Researcher: The target is the UPF0102 protein CAGGBEG34_180034 from Burkholderiaceae, or possibly one domain of it, and the binder is a nanobody.

Target sequence: MMICNTHVKGASFETRALHYLQARALKCVARNVRFRCGEIDLVMRDASSVLVFVEVRARAGSHYGGALASIDQAKRARIQRAAHAYLSGWRGPLPACRFDTVTFDGAQVVWLRNAFSADTV

Starting nanobody: QLQLVESGGGLVQAGGSMRLSCAASGFTSTNIMGWHRQAPGKQRELVAKIYLGSTYYDDSVKGRFTISRDNTKNTVYLQMNSLKVEDTAVYYCAALLFSGGSADLYWGQGTQVTVSS

This is the structural model for those sequences.
């Protein structure tokens, strides 16, 4: 039974995802950004100054397909609304942005870049 | 095509007023839009932005500049009052267009604003 993975999903997975992305040259801009309309687990910036909105996922509680399963439409909409709200408060020059996921699947970590575009094409 | 075209720049005396316009073909009220400026030798900086009626202003222009949007003309404006020599710059209209997995940043060509003392 995989119940123990559900119990460690919270801050532990978010911190692991942060360190995973930092090791891959992304810089942290913000964590755990919350609005009435939705929330963003991590806001990162890549080497090209693109803002990367990251959803951290654990396999427990997901549909089948594991780390490669797409995020359902309602969840995507909430994340996108939160990104709009975040950018409304952005003080620097307006940046280009993308949406990524980091999924923990047993011992594996899967970073999916542009996770929303694969389902909209 | 998606296109941003600025107009309304020129020469103005300090203390004067000017309104910039940005014709935003292919953009909607749901896009975040804003004005940036770049003075000689300086980096481009955000001046003001607007999203669904919410506005933001850089501290240097707050109280003097007003951003607004006319959805019927698909145009974003920057009303600039009490202009100072420090406001001299090329002003750029910018928009973020969210499409699926990204938000792409579009720029106009810029319009020169020169404030003389």
């Amino acid at each position: 039974m995989m119940i123990c993975n559900t119990h460690v999903k919270g801050a532990s997975f978010e911190t692991r995802a942060l360190h995973y992305l930092q090791a891959r040259a992304l810089k942290c801009v913000a964590r755990n950004v919350r609005f009435r309309c939705g929330e963003i687990d991590l806001v990162m910036r890549d080497a090209s100054s693109v803002l990367v909105f990251v959803e951290v996922r654990a396999r427990a509680g997901s549909h089948y397909g594991g780390a490669l399963a797409s995020i359902d439409q309602a969840k995507r909409a909430r994340i996108q609304r939160a990104a709009h709200a975040y950018l409304s408060g952005w003080r620097g020059p307006l940046p280009a942005c993308r949406f990524d996921t980091v999924t923990f699947d047993g011992a594996q970590v899967v970073w999916l870049r542009n996770a929303f575009s694969a389902d909209t094409v | 095509q998606l296109q941003l075209v600025e107009s309304g720049g020129g020469l103005v005396q300090a203390g004067g007023s000017m309104r910039l316009s940005c014709a935003a073909s292919g953009f909607t009220s749901t896009n975040i839009m804003g004005w940036h400026r770049q003075a000689p030798g300086k980096q481009r900086e955000l001046v003001a932005k607007i999203y669904l009626g919410s506005t933001y202003y850089d501290d240097s222009v707050k109280g003097r500049f007003t951003i607004s949007r006319d959805n019927t003309k698909n145009t974003v404006y920057l009303q600039m009052n009490s202009l100072k020599v420090e406001d001299t710059a090329v002003y750029y209209c910018a928009a973020l267009l969210f499409s699926g997995g990204s938000a792409d940043l579009y720029w106009g060509q810029g319009t020169q604003v020169t404030v003389s003392s």

What is the site like?

Modeller: Numbering sequentially along each chain, it spans the target's helical Q80 to G89, the loop from W90 to A96, and the strand from C97 to F99. The nanobody's CDR1, CDR2 and framework cover the helix and loop, while CDR3 touches both and pairs with the strand. Every structure and binding effect here is computed, not measured.

Researcher: The first round is F to R at position 98 with G to S at 101. Is that likely to make the binder stickier?

Modeller: No, likely less sticky. Binder F98 rests against target H84, L87 and F99, and binder G101 makes a backbone hydrogen bond with that F99. The variant has no reliable placement. A charge may suit this largely nonpolar patch poorly, though either mutation could be responsible.

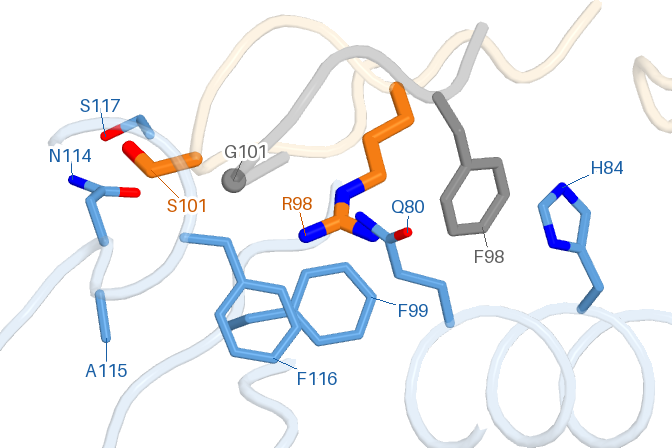
F to R at 98 and G to S at 101, overlaid on the earlier pose, with old side chains gray, new ones orange, and target residues including H84 and F99 blue. Each close-up shows one of several predicted models, with close polar atoms joined by dashes; the text counts only contacts that most of the models share.

Researcher: Would I regret ordering Y to W at position 56?

Modeller: Probably; predicted binding gets worse. The CDR2 tyrosine lies against target R91, and with tryptophan the binding mode becomes uncertain. The larger ring may fit badly beside that loop.

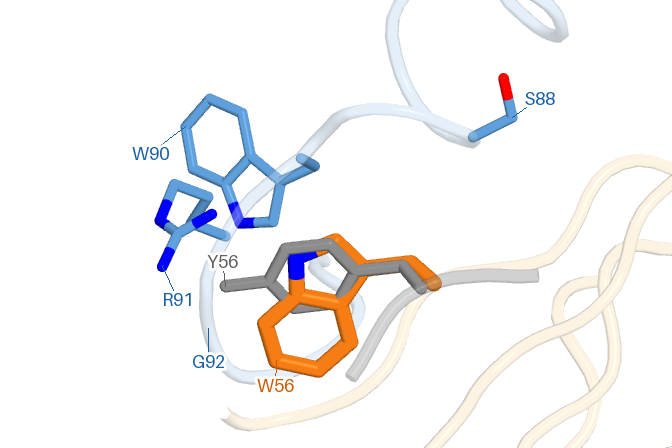
Y to W at 56, near target S88, W90 and R91.

Researcher: How would L to S at position 97 with F to M at 98 change engagement?

Modeller: It weakens predicted engagement. Binder L97 has no consistent contact, whereas F98 bridges the target's helix and strand. No dependable complex emerges, so I can only suggest that flexible methionine replaces the ring poorly or serine unsettles CDR3.

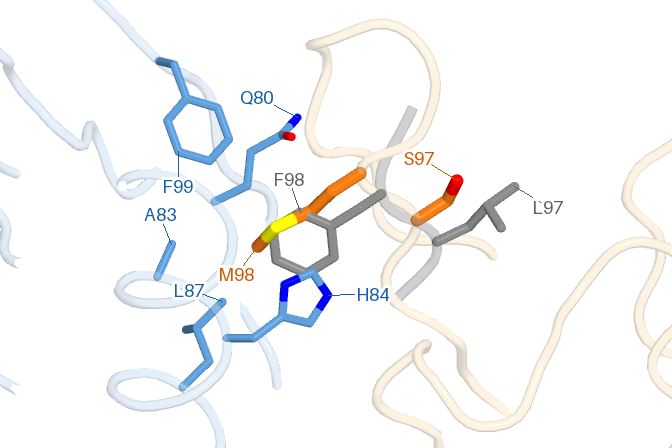
L to S at 97 and F to M at 98, near target H84, L87 and F99.

Researcher: Is A to G at position 103 likely to make it stickier?

Modeller: Yes, likely stickier, and this becomes the working design. Glycine keeps the backbone hydrogen bond to target C97 but gives up alanine's packing there, and binder F98 now reaches C97. Removing the methyl may let CDR3 settle differently. The gain comes despite binder G100 and G101 losing their hydrogen bonds to target Q80 and F99.

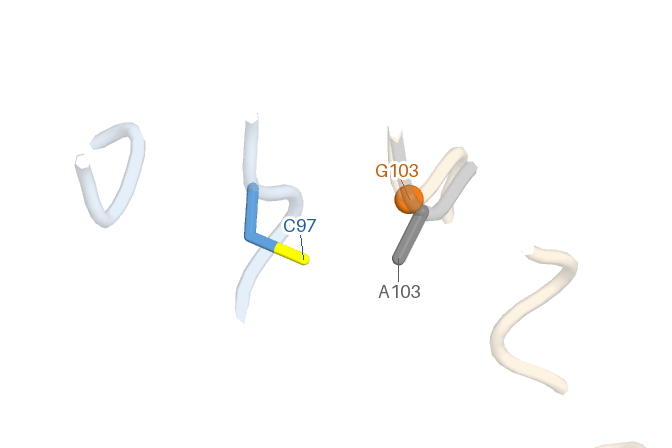
A to G at 103, beside target C97.

Researcher: Would I regret T to N at position 30 with F to I at 98?

Modeller: No, predicted binding improves, and both are kept. Position 30 only grazes target H84 either way. Isoleucine at 98 retains target H84, C97 and F99, loses L87 and adds Q80 and A83, while binder G100 regains its bond to Q80. A branched hydrophobe may fit better between helix and strand, but neither mutation is tested alone.

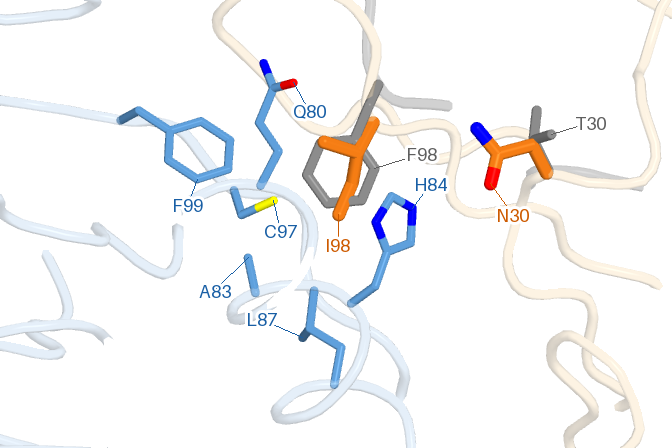
T to N at 30 and F to I at 98, with target Q80, A83, H84 and F99.

Researcher: What happens to engagement with I to G at position 32, S to G at 99, G to P at 100 and S to D at 102?

Modeller: It is predicted to weaken greatly, with no convincing pose. Binder I32 covers target H84, L87 and L94, which glycine cannot do. Proline could disturb the backbone bond from position 100 to target Q80, while the two serines make only glancing contacts. The four effects cannot be separated.

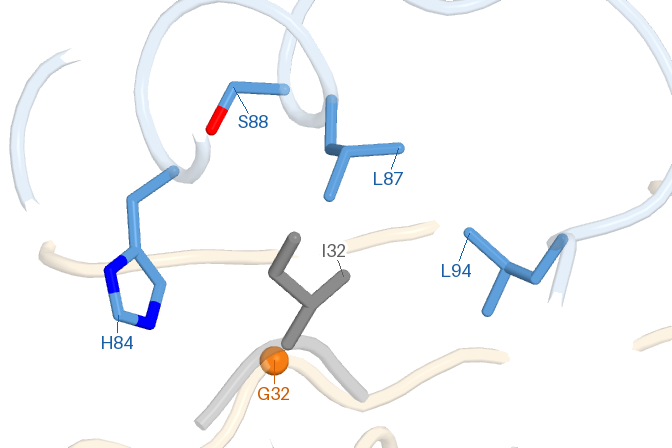
I to G at 32, overlaid on the earlier pose, with target H84, L87 and L94.

Researcher: Is K to Q at position 49 likely to make it stickier?

Modeller: No, likely far less sticky. This CDR2 lysine hydrogen-bonds to the backbone of target L87, S88 and W90, where the helix ends. Exposed carbonyls at a helix end welcome a positive charge. Shorter, neutral glutamine probably cannot cap them as well, and the binder loses its defined placement.

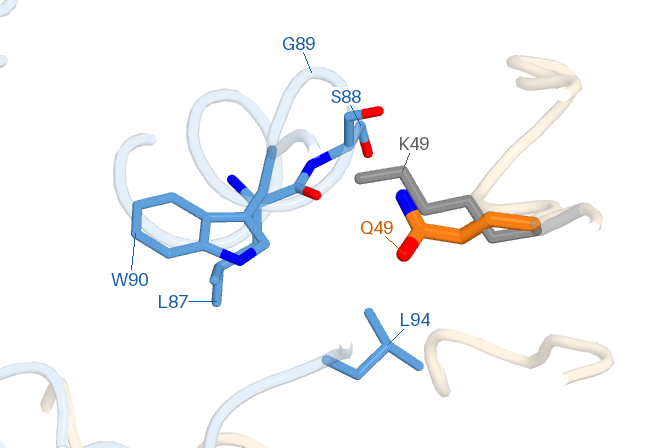
K to Q at 49, overlaid on the earlier pose, with target L87, S88 and W90.

Researcher: Would I regret ordering K to M at position 49 with Y to N at 51?

Modeller: Probably; modelled binding gets much worse, and the pose is unresolved. Methionine is long like lysine but cannot donate those hydrogen bonds, which fits the previous round. Losing the binder's Y51 ring from target H84 may add to the damage.

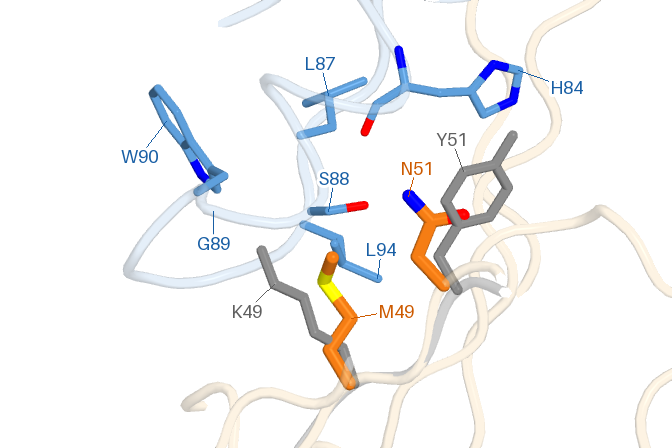
K to M at 49 and Y to N at 51, overlaid on the earlier pose, with target H84, S88 and W90.

Researcher: How would D to N at position 104 with L to V at 105 change engagement?

Modeller: It strengthens predicted engagement, so both join the working design. Leucine at 105 by now touches only target L94, whereas valine meets both L94 and P95, perhaps fitting that nonpolar loop more snugly. Position 104 has no lasting contact before or after, though removing its charge could also matter.

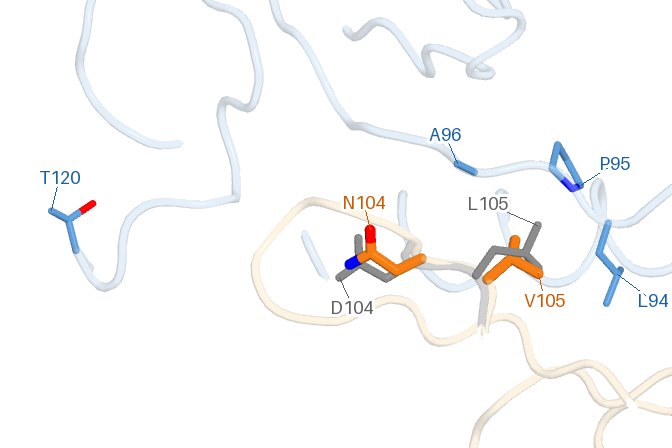
D to N at 104 and L to V at 105, near target L94 and P95.

Researcher: Is it likely to be stickier with I to G at position 32, G to D at 53, G to P at 100 and G to A at 103?

Modeller: No, likely much less sticky, with no trustworthy pose. This again strips binder I32 from target H84, L87 and L94, and it reverses the earlier gain at 103. Proline may also strain CDR3, while binder G53 has no regular contact to lose. No single mutation can be blamed.

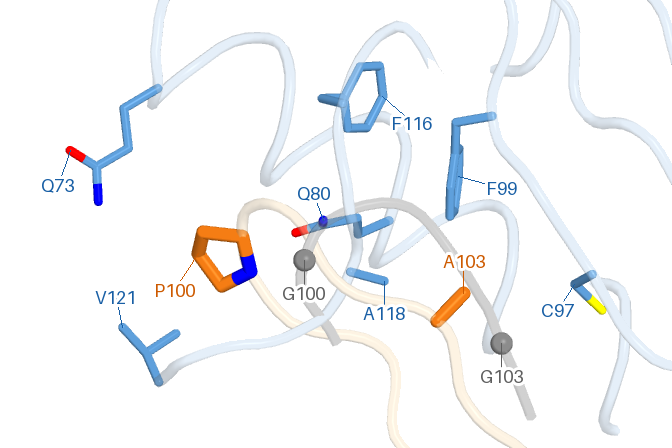
G to P at 100 and G to A at 103, with target Q80, C97, F99 and F116.

Researcher: Are G to V at position 100 and S to H at 102 something I'd regret?

Modeller: Probably; computed binding gets worse. Valine settles against target F116 and S117, which glycine only brushes. Histidine, like serine, skims the target strand, and also grazes N114. The added contact does not explain the loss; CDR3 may need glycine's backbone freedom.

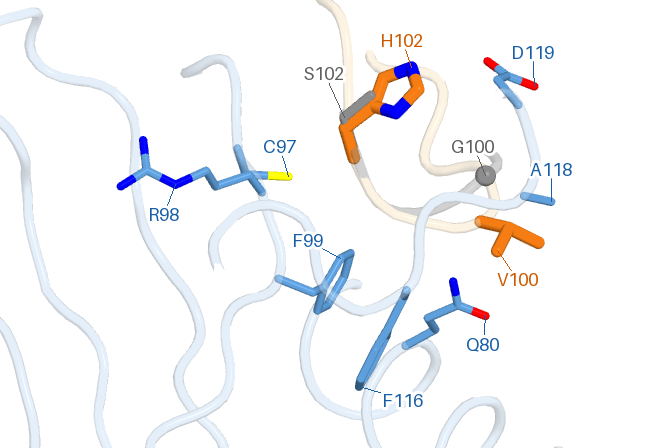
G to V at 100 and S to H at 102, near target C97, R98, F99 and F116.

Researcher: How would Y to R at position 51 with S to T at 54 change engagement?

Modeller: It leaves predicted engagement about unchanged, so the working design stays. Arginine lies against target H84 as tyrosine does, plausibly because both offer a flat group. Neither residue at 54 holds a contact.

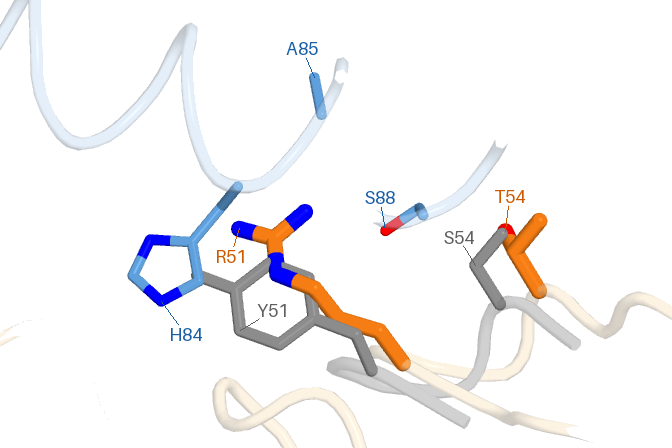
Y to R at 51 and S to T at 54, with target H84, A85 and S88.

Researcher: Is Y to S at position 56 likely to make it stickier?

Modeller: No, likely about the same, and it is not kept. Serine gives up target R91 and just brushes S88, but binder K49 and Y51 gain packing on target G89 and S88, respectively. That may compensate, so shrinking this side chain seems easier than enlarging it.

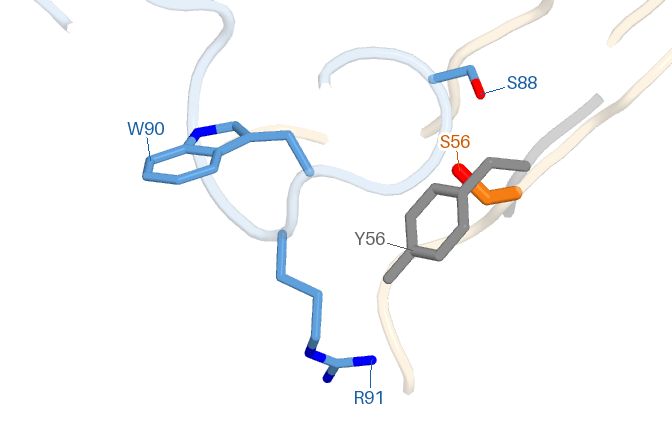
Y to S at 56, near target S88, W90 and R91.

Researcher: Would I regret ordering G to Y at position 34?

Modeller: Probably; predicted binding drops sharply. This CDR1 glycine sits just within reach of target L94, and the tyrosine variant finds no clear placement. There is probably no room for a ring where the target loop meets the binder.

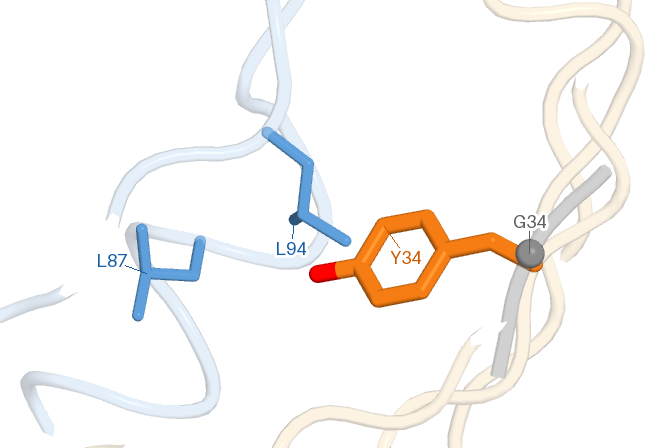
G to Y at 34, beside target L87 and L94.

Researcher: What does combining Y to R at position 51 and Y to S at 56 do to engagement?

Modeller: It leaves modelled engagement roughly unchanged, and the pair is not adopted. Arginine maintains the contact with target H84, while serine trades R91 for a light touch on S88. Neither tyrosine appears essential.

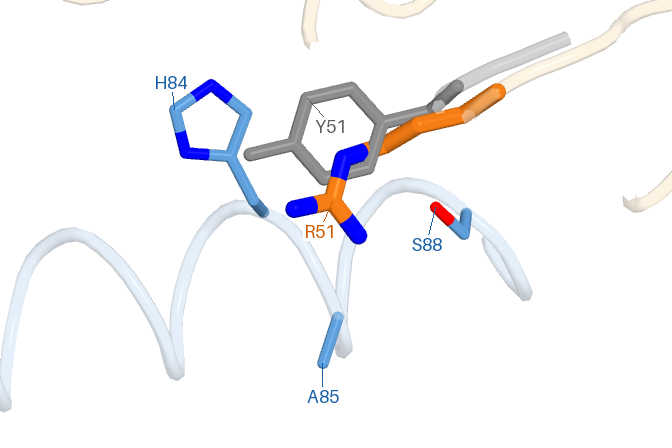
Y to R at 51, with target H84, A85 and S88.

Researcher: Are G to L at position 100 and G to W at 101 likely to make it stickier?

Modeller: No, likely less sticky. Leucine makes only marginal contacts. Tryptophan leans on target F116 and S117, but position 101 loses its backbone bond to target F99, present again in the working design, and binder I98 leaves target C97. New hydrogen bonds from binder N30 and S99 to target H84 and Q80 apparently do not repay the looser hold on the strand.

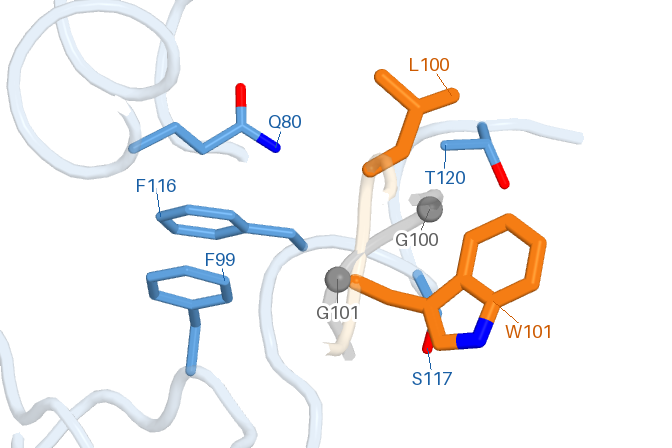
G to L at 100 and G to W at 101, near target F99, F116 and S117.

Researcher: Would I regret N to D at position 31, Y to R at 51, S to T at 54 and L to R at 97?

Modeller: No, predicted binding improves, and all four are carried forward. The contacts do not explain it: position 51 still meets target H84, and the others have no stable partner before or after. Since the mutations at 51 and 54 are neutral as a pair, those at 31 and 97 may help indirectly, through charge or loop shape.

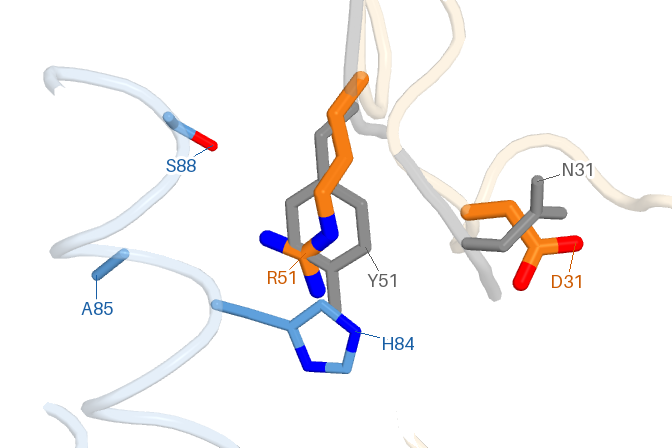
N to D at 31 and Y to R at 51, with target H84, A85 and S88.

Researcher: How would G to Y at position 101 with V to W at 105 change engagement?

Modeller: It is expected to weaken engagement severely, and no reliable complex is predicted. Binder G101 lightly touches the target around Q80, F99 and F116, and binder V105 fits against L94 and P95. Large aromatics could crowd either spot.

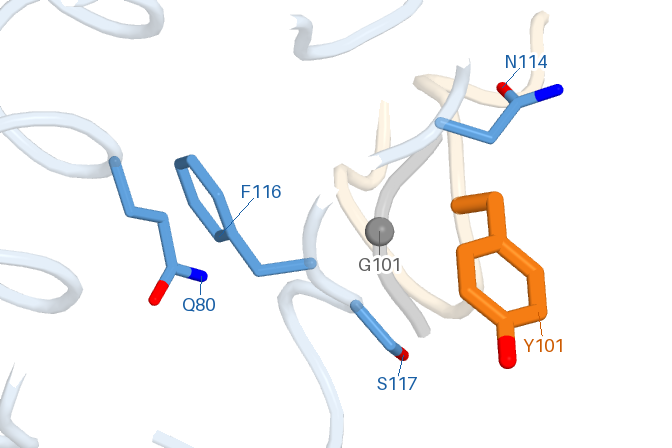
G to Y at 101, near target Q80, N114, F116 and S117.

Researcher: Which design comes out best overall?

Modeller: The one carrying N30, D31, R51, T54, R97, I98, G103, N104 and V105. Its predicted binding is far better than the starting design's, and its interface is modelled with confidence.

Final sequence: QLQLVESGGGLVQAGGSMRLSCAASGFTSNDIMGWHRQAPGKQRELVAKIRLGTTYYDDSVKGRFTISRDNTKNTVYLQMNSLKVEDTAVYYCAALRISGGSGNVYWGQGTQVTVSS

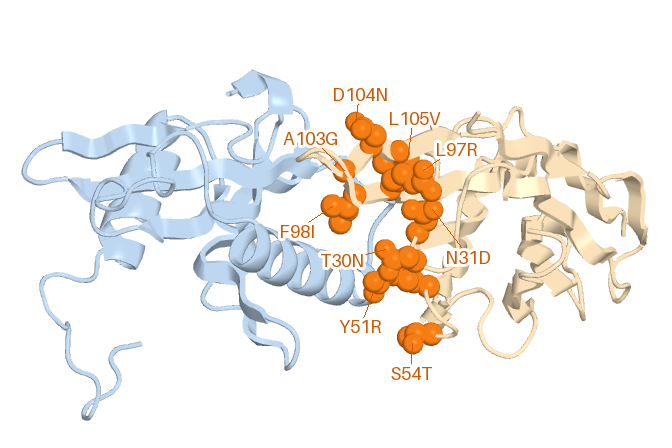
The whole final complex, with the target pale blue, the binder pale orange, and side chains that differ from the start as orange spheres.

Researcher: So what does this target want from a binder?

Modeller: The predictions favor a lysine at binder position 49 to cap the backbone of target L87, S88 and W90. They favor moderately sized hydrophobes nearby: binder I32 on target L87 and L94, I98 between helix and strand, and V105 on target L94 and P95, although the evidence for these comes from combined mutations. Glycine at 103 suits backbone pairing with target C97. Binder H36 and L46 also hold the target loop, and L96 meets target L87, but these three are never varied.

Binder position 51 accepts tyrosine or arginine, and 56 accepts tyrosine or serine. The predictions argue against a neutral residue at 49, tyrosine at 34 and tryptophan at 56. They also disfavor every combination tried that removes the side chain at 32 or replaces the glycine at 100 or 101, even when it adds contact.